A phenylalanine sits in the middle of this binding site, on a helix that carries a glutamate one turn further along. A loop and a strand run alongside. The protein is an antibiotic biosynthesis monooxygenase from Hyphomonadaceae, possibly a single domain of it, and its partner is an 86-residue minibinder.

Target: MSPFYLFAEISPKPEHFEEARDAVMSIVQQTRDEPGCERFDLFENEAEHRLYLFEEWRDQADLDAHYEKPYTAEVFSKYENWLLRAPAVSKMQKRA

Starting binder: MRELIRALEELLDLIENGENVESIRTYAIMIYHKFKKEPIPESVFEEFRRRLGSAVGGLDADPNEPIDIAEARRQTKELLAAFRNA

Folding the sequences together gives this model.
């Protein structure tokens, strides 16, 4: 098992920005409590209507389990209609 | 049904534009969760799940193993063809 990181750029439609932010805010603590979640940090640039997530996961199985959680599923279902474009997601390894 | 077709067209665009595999996986999962809650026929949802689950978000994905992009492309196109004619 090797840890990996995700960086996600989320681009809500302007009229849905606060709803999108609130939805992911509502699951931050639950996500941090999941086995294998080592980091789950939400950032925003309100002026540009952008949200960013910086995540660290112990392995893929833990991330897959996160995607199956009811609270994650609820956010994903809402986001399908709320975003300007699909999230831009990069899987990364820490180098320094 | 029309919403699902549009979502699959967007997914195909991600694949054909060479987007990061994690972006493709994330959007496929978003489609899955959105349409799991929609009143669509169970057979349609099961076909979607079967075809894309095997190509994009397989249960045993290795975190360092790349997704089979060629298979995801093929399966997405076949889903669109099937659903547009249903």
């Amino acid at each position: 098992m090797s840890p990996f990181y995700l960086f996600a750029e989320i681009s809500p439609k302007p009229e849905h920005f606060e709803e999108a932010r609130d939805a992911v805010m509502s699951i931050v603590q639950q996500t941090r409590d999941e086995p294998g979640c080592e980091r789950f940090d939400l950032f925003e640039n309100e002026a540009e209507h952008r949200l960013y997530l910086f995540e660290e996961w112990r392995d893929q199985a833990d991330l897959d389990a996160h995607y199956e959680k009811p609270y994650t599923a609820e956010v994903f279902s809402k986001y399908e209609n709320w975003l300007l474009r699909a999230p831009a997601v990069s899987k990364m390894q820490k180098r320094a | 049904m029309r919403e699902l077709i549009r979502a699959l067209e967007e997914l195909l665009d991600l694949i054909e534009n060479g987007e990061n595999v994690e972006s493709i996986r994330t959007y496929a999962i978003m489609i899955y969760h959105k349409f799991k809650k929609e009143p669509i026929p169970e057979s349609v949802f099961e076909e979607f799940r079967r075809r894309l689950g095997s190509a994009v978000g397989g249960l045993d994905a290795d975190p360092n193993e790349p997704i089979d992009i060629a298979e995801a492309r093929r399966q997405t196109k076949e889903l669109l063809a099937a659903f547009r004619n249903a």

Every structure and every change in binding here comes from computation, not from experiment.

The binder lays its second helix across the site, with Ile29, Met30 and His33 gathered around the target's Phe76. Each mutant carries replacements in the binder and is compared with the incumbent, the best design so far.

## Mutant 1: His33Trp and Lys34Gln

His33 hydrogen-bonds to the backbone of the target's Tyr67 and rests on Ala73 and Phe76, while Lys34 lies against Glu80. After both replacements, predicted binding is reduced.

Trp33 keeps those contacts and adds the target's Ser77, and Gln34 still touches Glu80. Losing a positive charge beside that glutamate may be costly, or the larger ring may fit less well; the pair cannot tell us which.

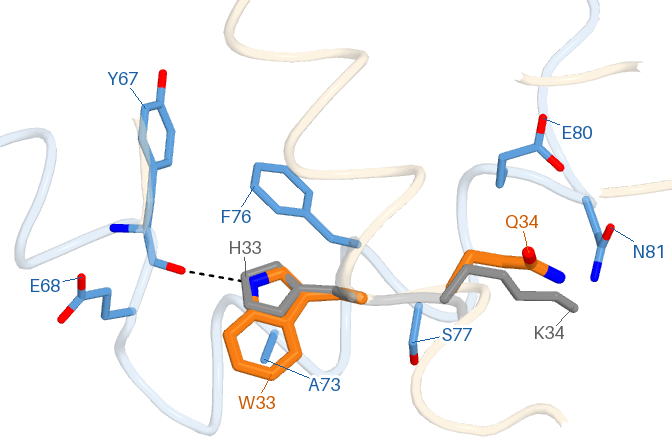
His33Trp and Lys34Gln near the target's Tyr67, Phe76 and Glu80, with old side chains gray, new ones orange and target residues blue. Throughout, dashed lines are the polar contacts of just the one model drawn; the text goes by what most predictions agree on, which may be fewer bonds.

## Mutant 2: Met30Gly

Met30, in the second helix, contacts the target's Phe76, Tyr79, Glu80 and Pro87. For predicted binding, Met30Gly is severely detrimental.

The mutant has no reliably modelled position on the target. Glycine probably empties a largely hydrophobic pocket, and it also tends to destabilize helices.

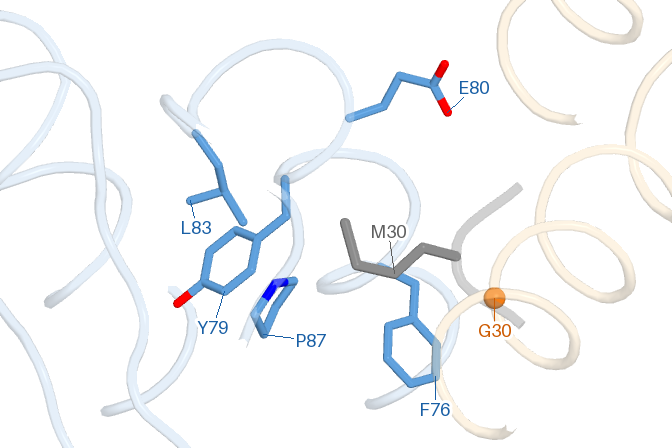
Met30Gly among the target's Phe76, Tyr79, Glu80, Leu83 and Pro87.

## Mutant 3: Arg25Lys and Pro63Ser

Arg25, in the second helix, grazes the target's Gln60, and Pro63, in a loop, grazes Gln60 and Lys91. Relative to the incumbent, this mutant is predicted to improve binding, and both replacements are carried forward.

Lys25 forms a salt bridge with the target's Asp64, which Ser63 only brushes. The new charge pair is a plausible cause, though neither replacement is tested alone.

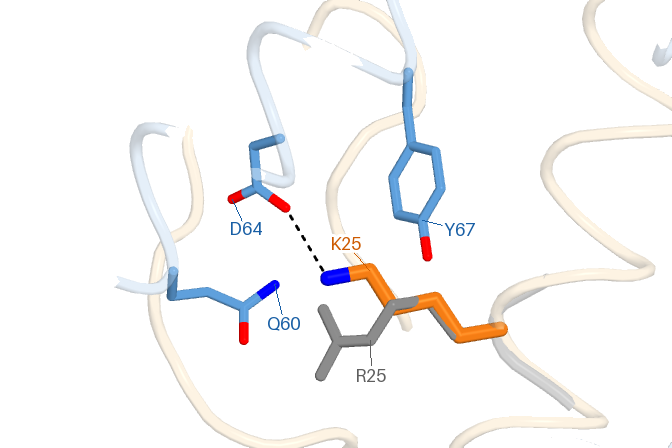
Arg25Lys beside the target's Gln60, Asp64 and Tyr67.

## Mutant 4: Ala28Met and Ala82Glu

Neither Ala28, in the second helix, nor Ala82, in the fourth, has lasting contact with the target. In the model, replacing them weakens binding.

The new side chains also stay off the target, while the binder's Asn20 loses its hydrogen bond to Ser90. Any effect is presumably indirect, perhaps through the binder's own packing.

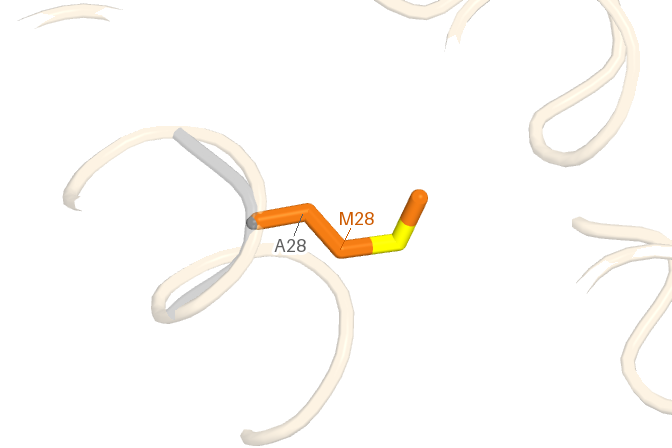
Ala28Met, with no target residue close enough to draw.

## Mutant 5: Arg6Leu and Met30Ile

In the incumbent, Arg6 reaches from the first helix to form a salt bridge with the target's Glu80, and the pocket around Met30 now includes Leu83. The expectation is that these replacements weaken binding.

Leu6 gives up the bridge. Ile30 retains the target's Phe76, Glu80 and Pro87 but misses Tyr79 and Leu83, as a shorter, branched side chain might. Either loss could be responsible.

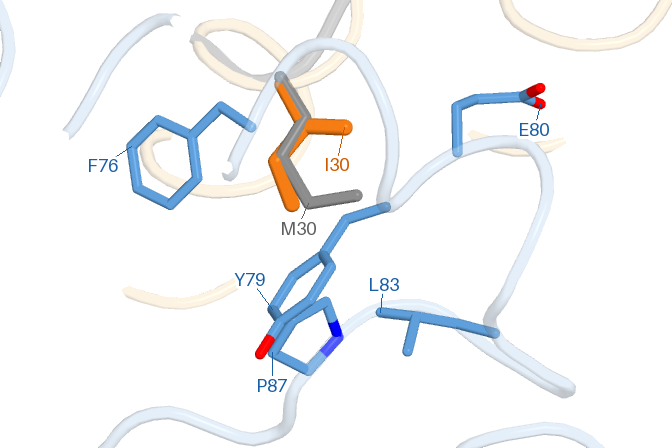
Met30Ile with the target's Phe76, Tyr79, Leu83 and Pro87.

## Mutant 6: Ser23Glu and Met30Asn

Ser23, early in the second helix, hydrogen-bonds to the target backbone at Pro87 and Val89, and Met30 occupies the pocket beside Phe76. With both replaced, predicted binding falls sharply.

No dependable complex emerges. Glutamate is longer than serine and cannot donate a hydrogen bond, while asparagine brings a polar amide into oily surroundings. Both are plausible liabilities.

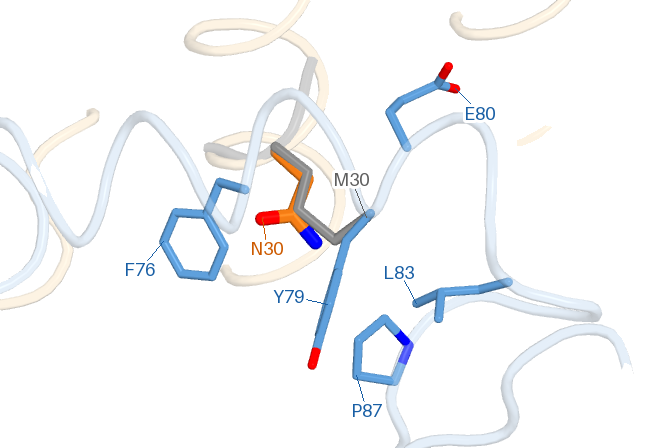
Met30Asn, laid onto the earlier design's pose, near the target's Phe76, Tyr79 and Pro87.

## Mutant 7: Ser23Tyr

Here Ser23, with its bonds to the backbone of the target's Pro87 and Val89, is replaced alone. The computed effect on binding is strongly detrimental.

The binder cannot be placed with confidence. Tyrosine has a hydroxyl too, but at the end of a bulky ring. Together with the glutamate mutant, this suggests there is room only for a small side chain.

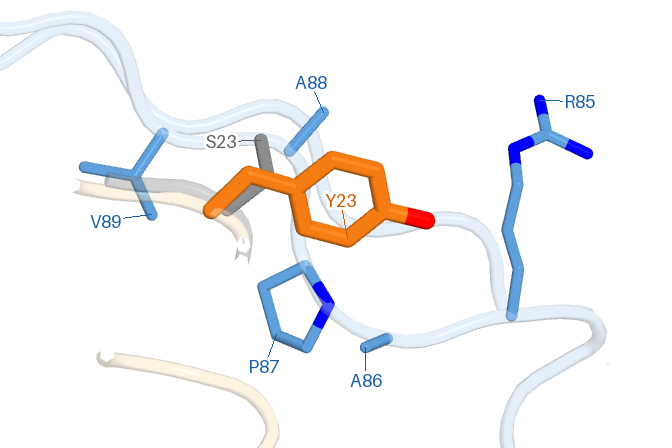
Ser23Tyr against the target's Ala86, Pro87, Ala88 and Val89.

## Mutant 8: Lys34Asn

In the incumbent, Lys34 lies against the target's Ser77 and Glu80, with a salt bridge to Glu80 and a hydrogen bond to Asn81. What Lys34Asn does to predicted binding is reduce it greatly.

Asn34 still touches Ser77 and Glu80 but makes neither polar bond, probably because it is short and uncharged. Elsewhere in the binder, Tyr27 settles against Glu80, Met30 loses touch with it, and Asn20 releases the target's strand.

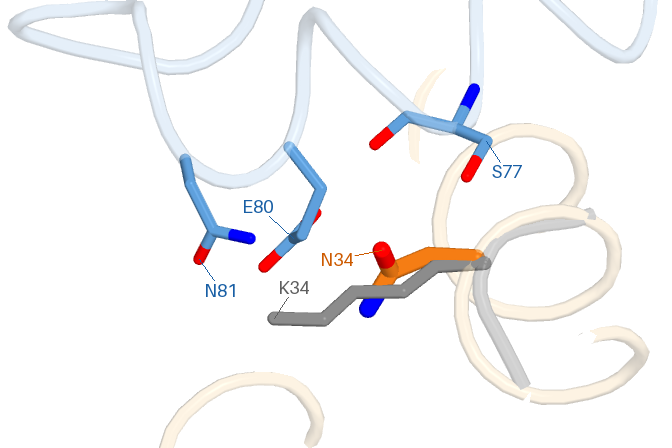
Lys34Asn facing the target's Ser77, Glu80 and Asn81.

## Mutant 9: Glu22Ile and His33Leu

Glu22, in the second helix, rests on the target's Val89 and Lys91. His33 bonds to the Tyr67 backbone and lies on Ala73 and Phe76. In the model, these replacements weaken binding drastically.

No trustworthy arrangement is found. Isoleucine removes a negative charge near the target's Lys91, and leucine offers neither a ring nor a hydrogen bond. The blame cannot be divided.

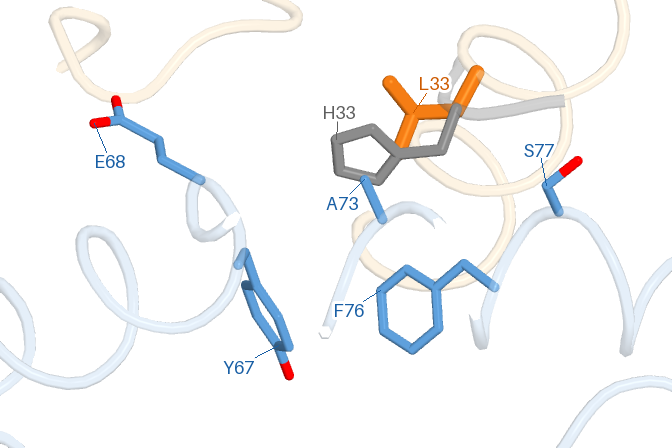
His33Leu near the target's Tyr67, Ala73 and Phe76.

## Mutant 10: Leu59Phe

Leu59, in a binder loop, only skims the target's Glu68. The prediction is that Leu59Phe leaves binding about unchanged, so the incumbent stays.

Phe59 skims the same residue. A larger hydrophobic group apparently has little to gain beside a charged side chain at the rim.

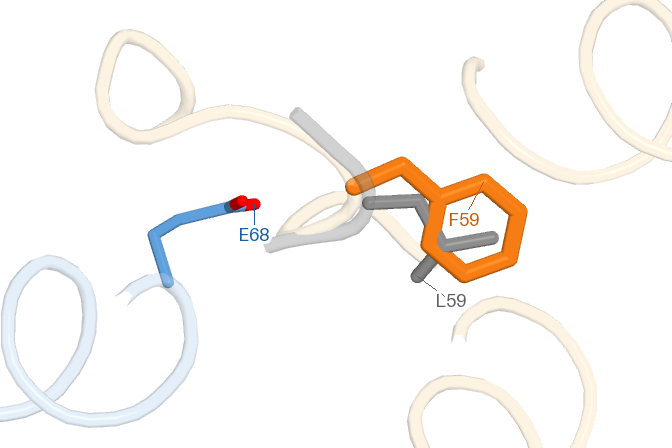
Leu59Phe next to the target's Glu68.

## Mutant 11: His33Phe

His33, which bonds to the target's Tyr67 backbone and contacts Ala73 and Phe76, is now the only residue replaced. Binding after His33Phe is predicted to be reduced.

Phe33 keeps the packing but has no ring nitrogen for the hydrogen bond, and a new bond from the binder's Lys37 to the target's Ser77 does not compensate. The histidine's bond probably matters. Tryptophan keeps that bond in a mutant that also fares worse, but there Lys34 is replaced too.

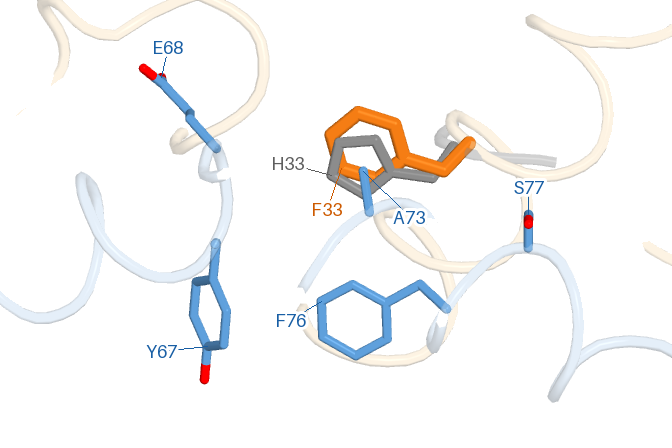
His33Phe with the target's Tyr67, Ala73, Phe76 and Ser77.

## Mutant 12: Ala7Tyr

Ala7, in the first helix, makes glancing contact with the target's Glu80. For modelled binding, Ala7Tyr is highly detrimental.

Tyr7 presses against Glu80 and hydrogen-bonds to Asn81, and the binder's Tyr27 and Ile31 also gain contacts with Glu80. However, Lys34 loses its salt bridge to Glu80 and its bond to Asn81. The ring seems to displace interactions worth more than those it adds.

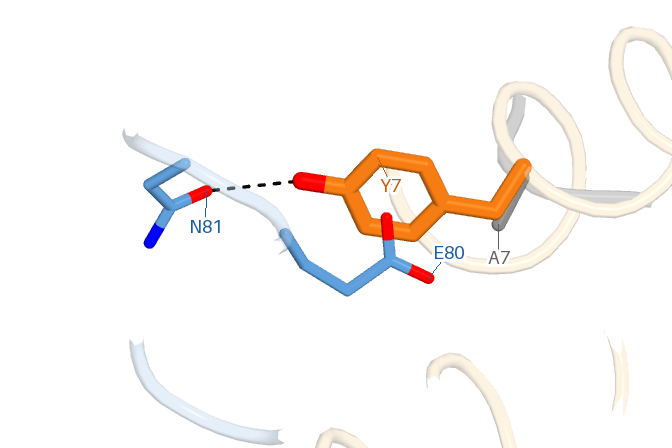
Ala7Tyr beside the target's Glu80 and Asn81.

## Mutant 13: Tyr27His

Tyr27, in the second helix, hydrogen-bonds to the target's Glu80 and leans on Ala86. Compared with the incumbent, Tyr27His is expected to reduce binding.

His27 keeps Ala86 but loses Glu80, probably because it cannot reach as far as the tyrosine hydroxyl. The binder's Asn20 also loses its bonds to Val89 and Ser90.

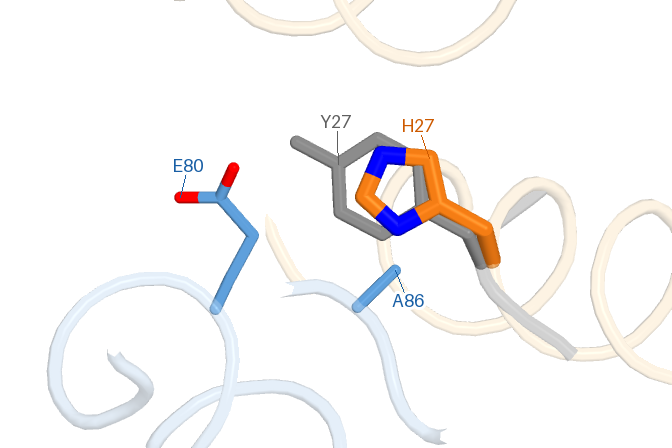
Tyr27His between the target's Glu80 and Ala86.

## Mutant 14: Lys34Glu

Lys34 touches the target's Ser77, pairs with Glu80 and bonds to Asn81. In the calculation, reversing its charge weakens binding.

Glu34 hydrogen-bonds to Ser77 and Asn81 but sets one acid against another at Glu80. Yet the predicted loss is smaller than with neutral asparagine alone, so charge cannot be everything. Length and the retained bond to Asn81 may also count.

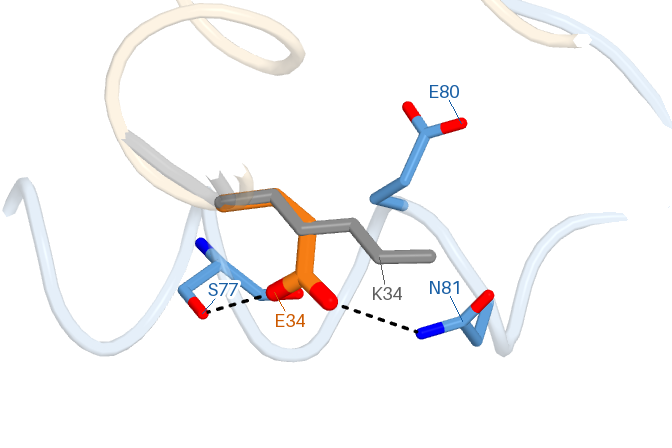
Lys34Glu near the target's Ser77, Glu80 and Asn81.

## Mutant 15: Asn20Gln and Lys34Asn

Asn20, in a binder loop, hydrogen-bonds to the target's Val89 backbone and to Ser90, while Lys34 engages Glu80 and Asn81. The forecast is that this pair weakens binding.

Asn34 again lacks the lysine's polar bonds. Gln20 misses Val89 but bonds to and rests on Ser90. The setback is milder than with Lys34Asn alone, so glutamine may offset some damage, though it is never tried with Lys34 intact.

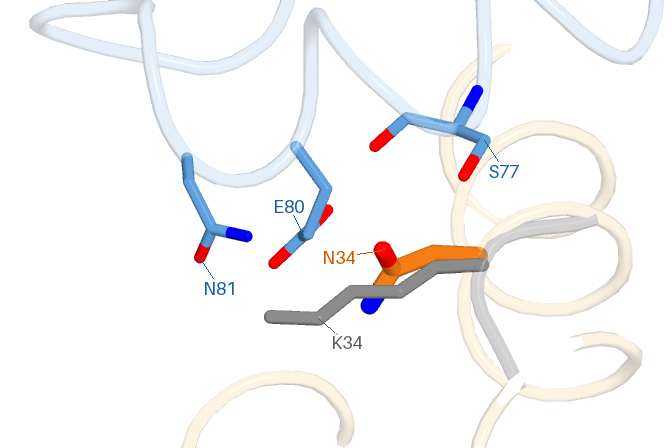
Lys34Asn alongside the target's Ser77, Glu80 and Asn81.

## Mutant 16: Leu14Met

Leu14, in the first helix, sits against the target's Ala86. After Leu14Met, predicted binding is essentially unchanged, and leucine is kept.

Met14 supplies a similar hydrophobic contact. The binder's Asn20 loses its bonds to Val89 and Ser90 here too, which cautions against blaming that loss for earlier setbacks.

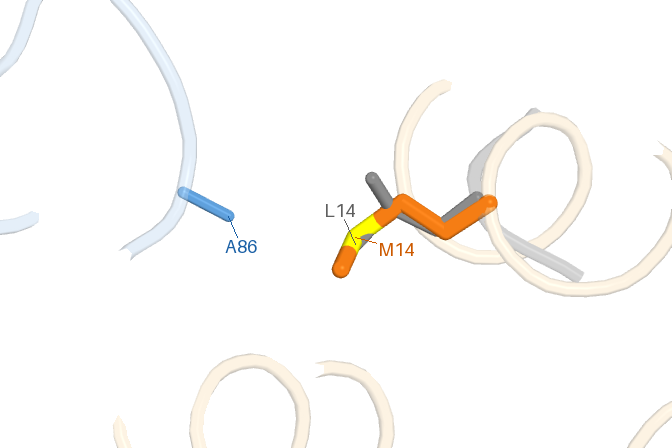
Leu14Met against the target's Ala86.

## Mutant 17: Leu52Ile

Leu52, in the third helix, has no persistent contact with the target. For predicted binding, Leu52Ile is beneficial, and this mutant becomes the incumbent.

Ile52 makes no lasting contact either, so the interface does not explain the gain. Altered packing within the binder is one possibility.

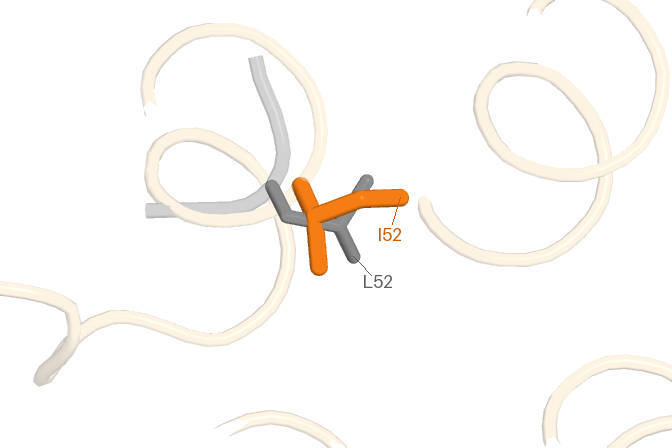
Leu52Ile, with no target residue near enough to show.

## Mutant 18: Lys77Arg

The binder's Lys77, in the fourth helix, does not steadily touch the target. What Lys77Arg does to computed binding is essentially nothing, and the incumbent remains.

Arg77 keeps the positive charge and stays off the interface. The binder's Thr26 loses contact with the target's Pro87, at no evident cost.

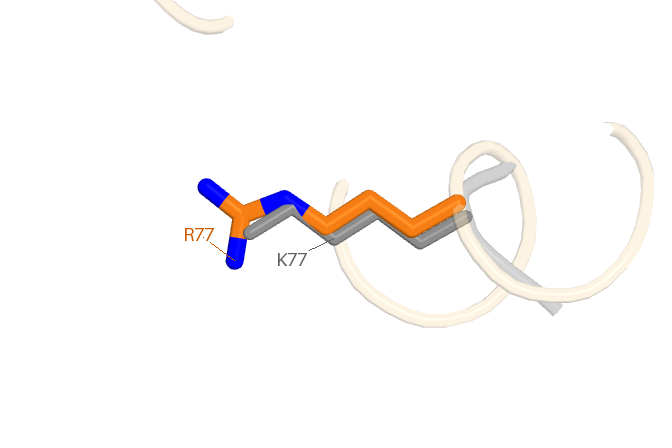
Lys77Arg, with no target residue within drawing range.

## What the target wants

The best design is mutant 17, which combines Arg25Lys, Pro63Ser and Leu52Ile. It has a confidently modelled interface and is predicted to bind better than the starting design.

Final binder: MRELIRALEELLDLIENGENVESIKTYAIMIYHKFKKEPIPESVFEEFRRRIGSAVGGLDADSNEPIDIAEARRQTKELLAAFRNA

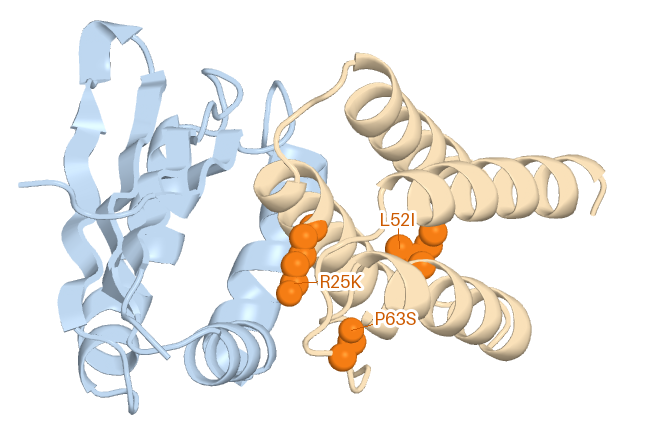
The final complex, with the target pale blue, the binder pale orange and side chains that differ from the start as orange spheres.

The predictions favor a long hydrophobic side chain at binder position 30, where methionine reaches the target's Phe76, Tyr79, Leu83 and Pro87. At position 33 they favor histidine, which packs while bonding to the Tyr67 backbone. Position 23 appears to need a small residue, with serine bonding to the Val89 backbone.

Around the target's Glu80, the preference is for long hydrogen-bond donors and positive charge: the binder's Lys34, Tyr27 and probably Arg6. The binder's Lys25 and Lys37 pair with the target's Asp64 and Glu74, although their individual value is untested. Binder positions 14, 59 and 77 tolerate the replacements tried.

The predictions argue against emptying the pocket at position 30, adding bulk at 7 or 23, and shortening Lys34 or removing its charge. They also discourage gaining new contacts at the expense of the existing bonds to the target's Glu80 and Asn81.